# Editing a nanobody against an Hpt domain protein

Let's begin with an arginine. It sits on a helix of our target, an Hpt domain-containing protein from Salipiger marinus, with an aspartate as its immediate neighbour, so that opposite charges lie side by side. The rest of the site is mostly helical too, with a patch of leucines and phenylalanine and a run of glutamates. Our binder is a nanobody of 113 residues.

The target sequence, which may be one domain of the protein: MAIKKYPEDLSGAKSELYEQDHVTPDFALRDSVSRDIFDPEIFEELRELFGEDRTRLALEELSSCLQDSFPNVAPEDLDRDQIFRRAHFLVARAGLMGFTALRDTCVDLQHACAKGSPFGKEYSRTLETTTATRNAIASLL

The starting nanobody: DVQLVESGGGLVQPGGSLRLSCAASESLSRIRIIAWYRQGPGEQRELVAVITDRGDADYADSVKGRFTISRDNAKNMVYLLMSNLRPEDTAVYYCNRAITAPWGQGTQVTVSS

Folding the sequences together gives this model.
């Protein structure tokens, strides 16, 4: 089973100081990605629409954006308006590439931010989904 | 198999608005992503806007804030609402679902100062 390696913030299972990540992105790994996280039918249509080079750039840009969008800090230390704008920005991009879990969690997060509701639960889910999405992107690249 | 036919182009003054239509020959529900492209005189075809079957949309920087893509699956239609048009928006506009699929005839938009 291929092991995706990612920063081990909450990863007791990945707190081993192993590296090498020698996971090779390929179609087989893409097929094993949870349908809750990734819809391959949307992604394949995007790739046909954009072509290979533009698709690769879009994946790289999304992964880079996710690295910086949602810092792992307490919700009370976050700027609600900034988090709203970041979540809102990500909805369309995630949806276009087939990252449905990220799209849906960003929708929930931006709604909580817009209402003025406590958003800690949505934020925690977004942190988890961001990690899963970046892992999925790495396996596609 | 699915044919996409563009219409709604025309001559418009700068600052004006037009709505382009893309009629699908079969149910749009089987097409997850559709886009509008345009090709100006002597230019290469460029992506303008894209929309998924869930309504997620994105735009080229040159049209963001002025153009809106939408789709109506019940009517098998995709639309491009163009506002605040500029002379540089003059082009033949195409809708398509893949760059390797056959292109339709397109619809001409001319923005004349």

Numbering is sequential along each chain and follows no antibody scheme. The structures and outcomes here all come from a structural model, so treat them as plausible predictions that no experiment has checked.

At the start, the nanobody's CDR1 lies against the target's Ile42, Glu45 and Leu49. CDR2 covers the target's Leu96 and that charged pair, Arg103 and Asp104, while CDR3 meets the target's Glu48. Each candidate is compared with the parent sequence, meaning the best design up to that point.

## R97Y

We first replace Arg97 in the binder's CDR3 with tyrosine, and predicted binding is much weaker. The arginine only grazes the target's Glu45 and Leu49, yet with tyrosine the model cannot place the nanobody with confidence. Such faint contacts do not explain the loss. The charge may matter near the target's glutamates, or the residue may support the loop's shape. Arg97 stays.

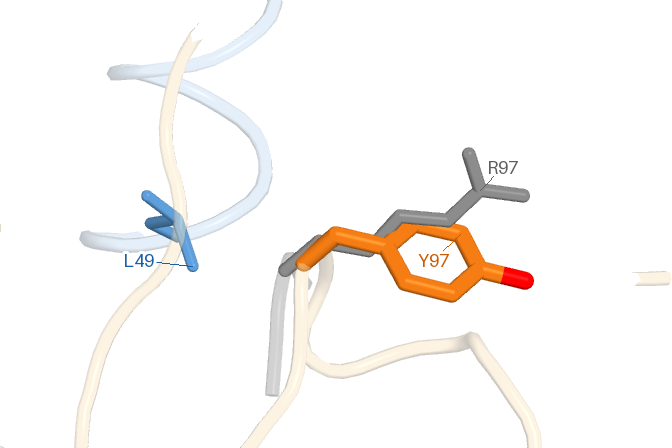
R97Y beside the target's Leu49, with the old side chain in gray, the new one in orange and target residues in blue. These views use one predicted model apiece and draw its polar contacts as dashes; the discussion ignores those that don't recur across predictions.

## D56E

Lengthening the binder's Asp56 to glutamate, in CDR2, is predicted to impair binding. The aspartate rests against the target's Ala92, Gly95 and Arg103 and forms a salt bridge with that arginine. Glutamate keeps the bridge but leaves Ala92 and Gly95, and the neighbouring bridge from the binder's Arg54 to the target's Asp104 disappears. The charge is unchanged, so the extra methylene probably upsets the spacing of these linked pairs.

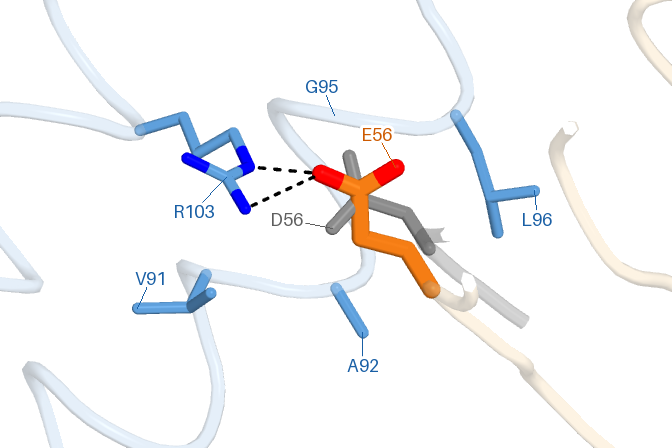
D56E with the target's Val91, Ala92, Gly95, Leu96 and Arg103.

## R54Q

With glutamine in place of the binder's Arg54, also in CDR2, predicted binding is weaker. The arginine lies against the target's Arg103, a like charge, while bridging to Asp104. Glutamine removes the repulsion, but it also loses the bridge and hardly reaches Arg103. The nanobody repositions, and its Ile33 comes off the target's Ile42. The salt bridge and packing appear to be worth more than the repulsion costs.

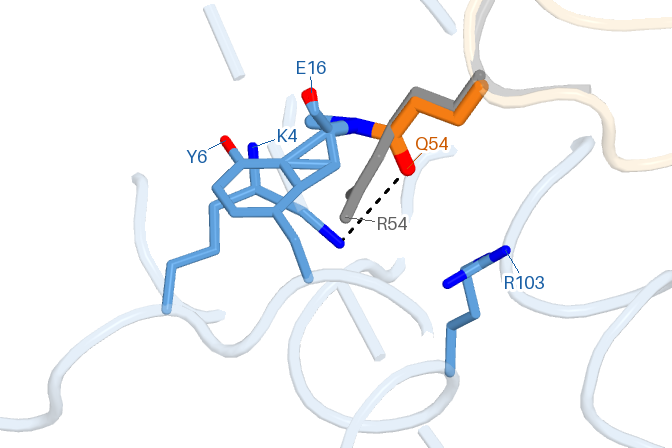
R54Q, with the old binder laid onto the new pose, among the target's Lys4, Tyr6, Glu16 and Arg103.

## A57D

Next, Ala57 in the binder's CDR2 becomes aspartate, which is predicted to impair binding. Alanine brushes the target's Ala92 and Leu96, and aspartate brushes only Ala92. The contacts say little here, though a third acid between the binder's Asp56 and Asp58, with no partner of its own, may be unfavorable.

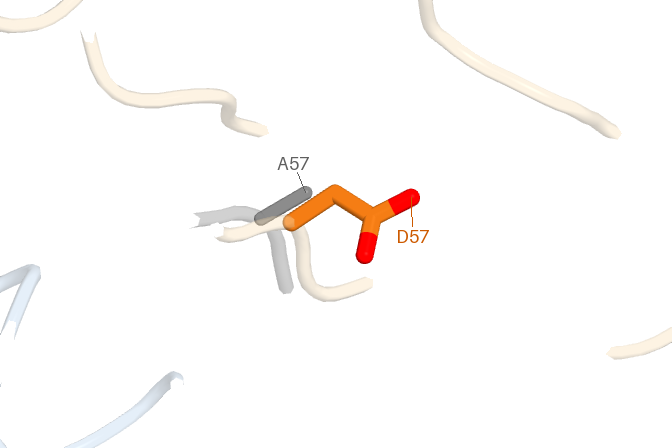
A57D, with no target residue close enough to be drawn.

## T52P

Proline at the binder's position 52 makes predicted binding far weaker. The original threonine, in CDR2, sits against the target's Leu96, and the proline candidate has no reliable docked arrangement. Proline restricts the backbone and has no amide hydrogen to donate, so it may distort the loop that carries Arg54 and Asp56.

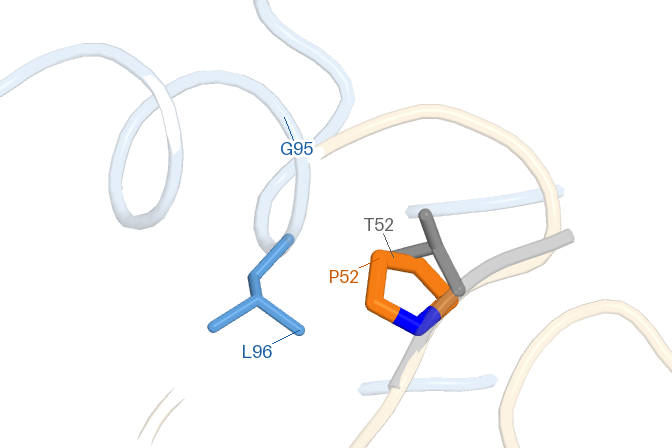
T52P, with the variant laid onto the earlier design's pose, beside the target's Gly95 and Leu96.

## R32L

Now to CDR1, where changing the binder's Arg32 to leucine is predicted to impair binding severely. This arginine forms salt bridges with the target's Asp39 and Glu41 and lies along Ile42 and Glu45, with a backbone hydrogen bond to Glu45 as well. With leucine, the model finds no convincing complex. Leucine could plausibly cover an isoleucine, but it offers nothing to the acids around it.

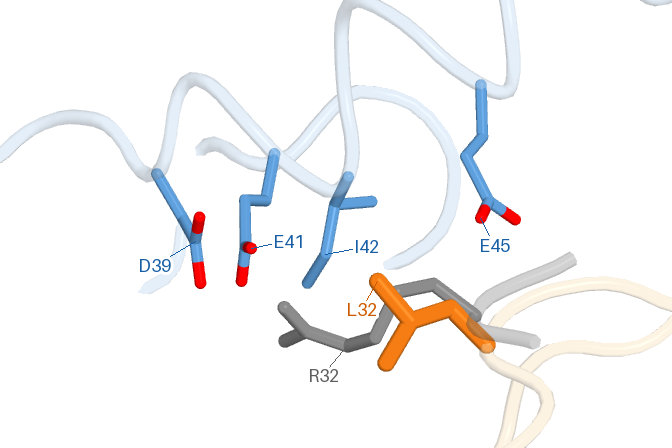
R32L facing the target's Asp39, Glu41, Ile42 and Glu45.

## D56Q

Back at the binder's Asp56, glutamine leaves predicted binding much weaker. The placement becomes too uncertain for us to read new contacts. Glutamine is about as long as glutamate, but being neutral it cannot form the salt bridge with the target's Arg103. Its poorer showing suggests that charge matters here in addition to length. We still have the starting sequence as our parent.

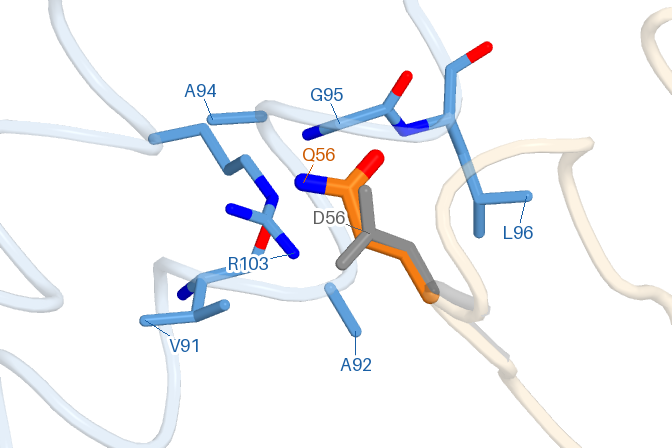
D56Q, with the variant laid onto the earlier design's pose, near the target's Val91, Ala92, Ala94, Gly95, Leu96 and Arg103.

## I99R

Exchanging Ile99 in the binder's CDR3 for arginine is predicted to improve binding. Isoleucine contributes a backbone-to-backbone hydrogen bond with the target's Glu48. Arginine keeps it, lies against the target's Leu49 and Phe50, and adds a hydrogen bond to the backbone of Phe50. The nanobody settles differently, and its Asp58 leaves the target's Leu96.

Notice that no new salt bridge is involved. The target's helix ends here, and helix ends often expose carbonyls, so the likely benefit is a long side chain that can both pack and donate a hydrogen bond. I99R joins the parent sequence.

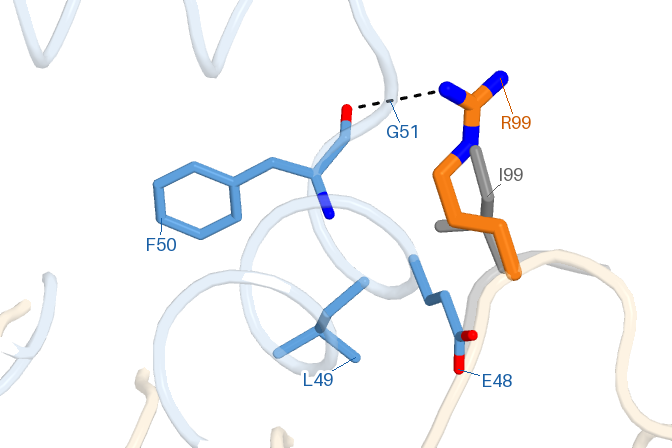
I99R with the target's Glu48, Leu49, Phe50 and Gly51.

## R30L

When Arg30 in the binder's CDR1 becomes leucine, predicted binding is essentially unchanged. Both residues only skim the target's Glu45, although the docking moves somewhat. This position seems peripheral, so not every arginine near the acidic helix is needed. The edit is not carried forward.

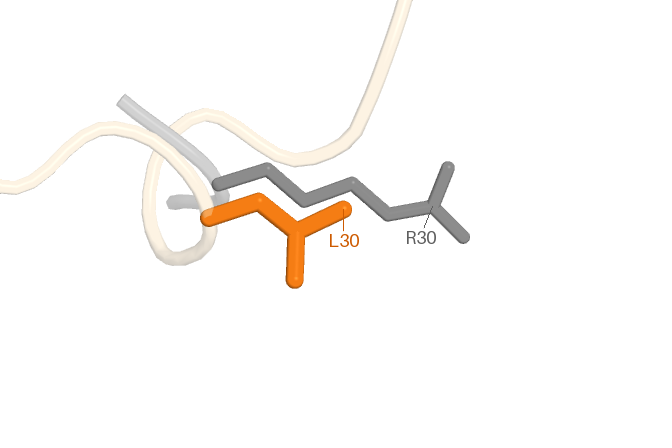
R30L, with no target residue near enough to be shown.

## T52N

With asparagine replacing the binder's Thr52, predicted binding is stronger. Asparagine keeps threonine's contact with the target's Leu96 and adds a hydrogen bond to the backbone of Gly95, as the nanobody adjusts its position. Its amide reaches farther than threonine's hydroxyl, and unlike proline it leaves the loop's backbone free, which may be why it suits this spot. The parent sequence now carries T52N/I99R.

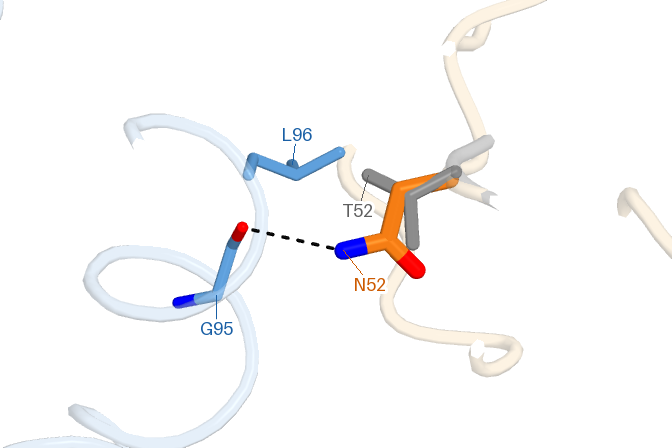
T52N next to the target's Gly95 and Leu96.

## D56F

Phenylalanine in place of the binder's Asp56 is predicted to impair binding greatly. In this parent, the aspartate touches the target's Ala92 and Arg103 and bridges to the latter. The ring covers more, adding Val91 and Gly95, but gives up the salt bridge.

The effect also reaches CDR1. The binder's Arg32 loses its bridge to the target's Asp39, and both Arg32 and Ile33 lose their backbone hydrogen bonds to Glu45. Extra nonpolar contact is apparently a poor trade for a short, well-placed acid.

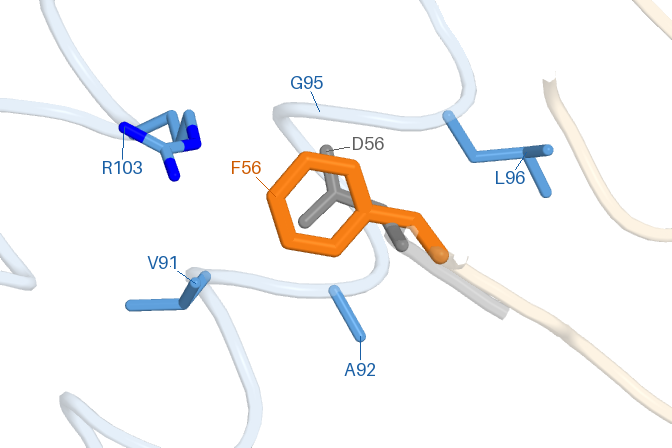
D56F against the target's Val91, Ala92, Gly95, Leu96 and Arg103.

## I51L

Swapping the binder's Ile51 for its isomer leucine, in CDR2, gives weaker predicted binding. Either residue makes only marginal contact with the target's Leu96. The nanobody moves, and its Asp56 gains contact with Leu96, but that does not account for the decline. Perhaps isoleucine's branching helps hold the strand beneath the loop.

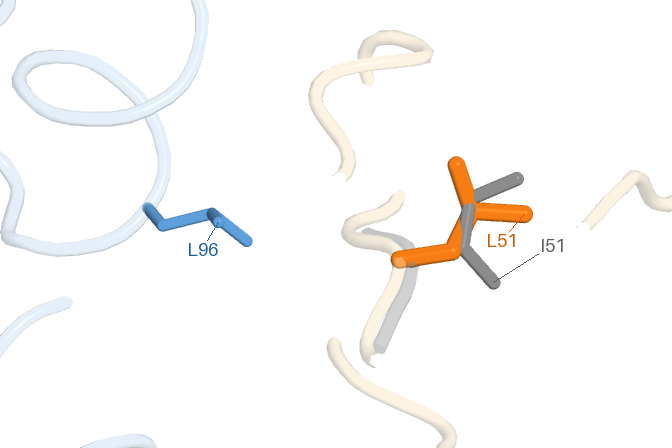
I51L, with the old binder laid onto the new pose, near the target's Leu96.

## R32W

For tryptophan at the binder's position 32, predicted binding is far weaker. The parent's arginine still bridges to the target's Asp39 and Glu41 and lies along Ile42 and Glu45, whereas the tryptophan candidate yields no trustworthy complex. As with leucine, a hydrophobic side chain seems unable to stand in for a flexible cation among these acids.

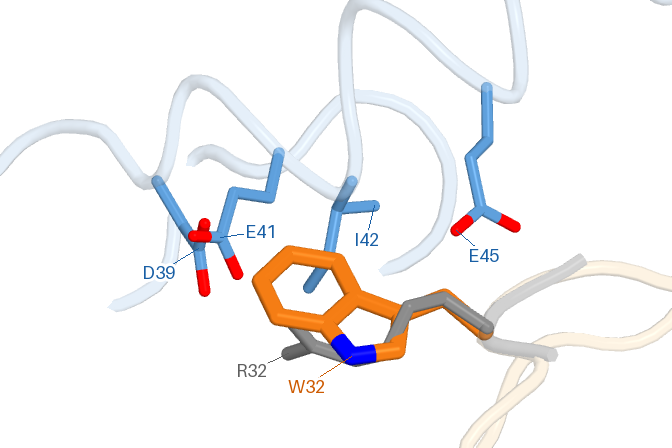
R32W, with the variant laid onto the earlier design's pose, by the target's Asp39, Glu41, Ile42 and Glu45.

## I33N

One residue along in CDR1, changing the binder's Ile33 to asparagine is predicted to improve binding. Isoleucine touches the target's Ile42, Glu45, Leu46 and Leu49 and makes a backbone hydrogen bond to Glu45. Asparagine retains only the contact with Leu49.

So we have to look at the rest of the interface. The binder's Arg32 gives up its bridges to the target's Asp39 and Glu41 and its backbone bond to Glu45, and forms a salt bridge with Glu45 instead. The binder's Asp56 gains contact with the target's Leu96, and Arg99 with Glu48. The smaller residue may let the loops seat better, though the contacts alone do not establish why the trade pays. The parent sequence becomes I33N/T52N/I99R.

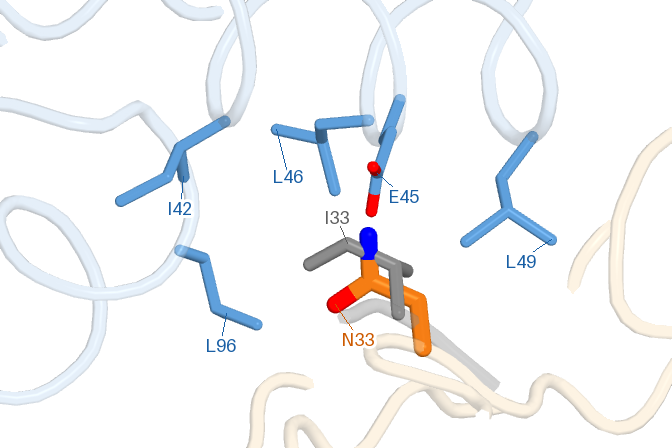
I33N with the target's Ile42, Glu45, Leu46, Leu49 and Leu96.

## R32M

In this rearranged interface, methionine at the binder's position 32 is predicted to impair binding. It preserves arginine's packing against the target's Ile42 and Glu45 but cannot form the salt bridge with Glu45. Meanwhile, the binder's Arg99 trades its packing against the target's Glu48 for contact with Gly51. Since the local packing survives, the missing charge is the likeliest cause.

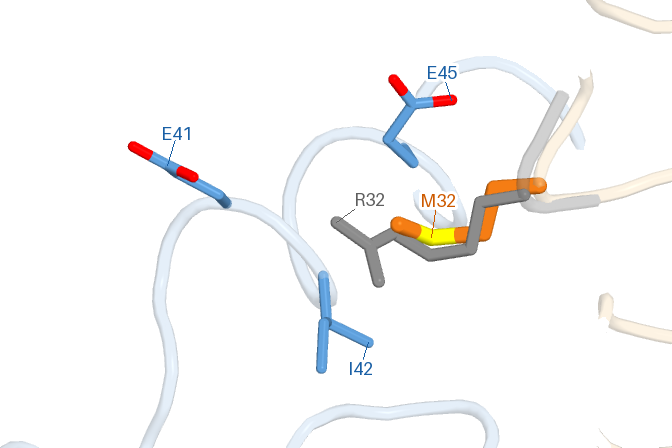
R32M alongside the target's Glu41, Ile42 and Glu45.

## R32S

Shortening the binder's Arg32 to serine makes predicted binding much weaker. Serine forms a hydrogen bond with the target's Glu45, but the salt bridge and the packing against Ile42 and Glu45 are gone. Set beside methionine, this suggests that arginine's long chain contributes along with its charge. Arg32 stays.

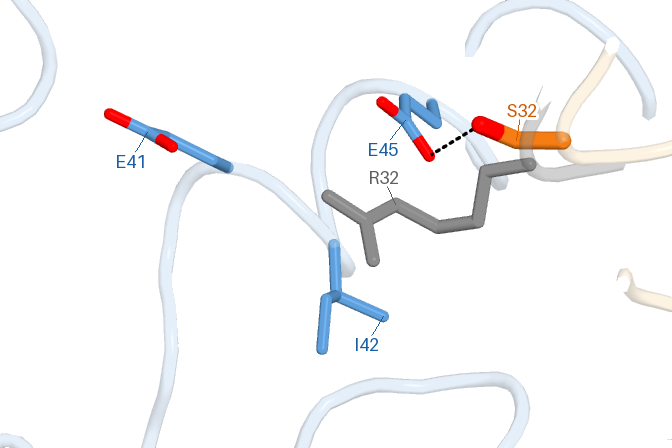
R32S near the target's Glu41, Ile42 and Glu45.

## The final design and what the target wants

The best design overall is I33N/T52N/I99R. Its predicted binding is much stronger than that of the starting nanobody, and its interface is modelled with confidence.

The final sequence: DVQLVESGGGLVQPGGSLRLSCAASESLSRIRNIAWYRQGPGEQRELVAVINDRGDADYADSVKGRFTISRDNAKNMVYLLMSNLRPEDTAVYYCNRARTAPWGQGTQVTVSS

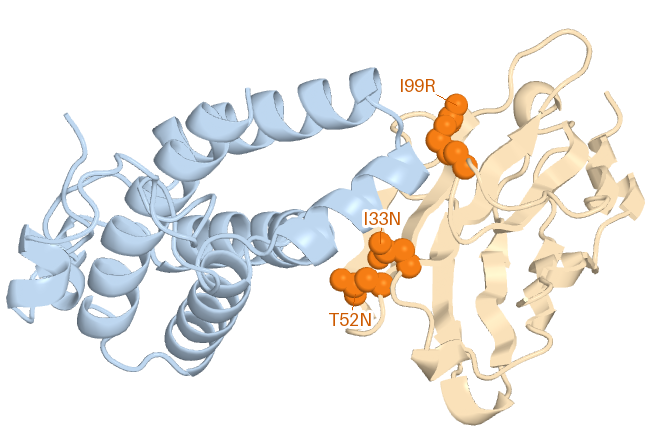
The whole final complex, with the target in pale blue, the binder in pale orange and the side chains that differ from the start as orange spheres.

What should we take away? The predictions favor matched charges on both sides of a hydrophobic patch. On one side, they favor arginine at binder position 32, long enough to lie along the target's Ile42 and charged to pair with Glu45. On the other, they favor a short acid at binder position 56 for the target's Arg103, and arginine at 54 for Asp104.

Between these, the target's Leu49, Phe50 and Leu96 meet the binder's Tyr37, Leu47 and Val50, which no candidate alters. Beside them, the predictions favor the modest, polar asparagine at binder positions 33 and 52, touching Leu49 and Leu96 respectively. At 99 they favor arginine, resting on the target's Glu48 and Leu49. The hydrogen bonds that Asn52 and Arg99 first make to the target's Gly95 and Phe50 backbones are absent from the final model, so we should not regard those as requirements.

The predictions argue against neutral residues at binder positions 32, 54 and 56, a longer acid at 56, proline at 52 and aspartate at 57. They also favor keeping the binder's Ile51 and Arg97, even though both make little contact with the target.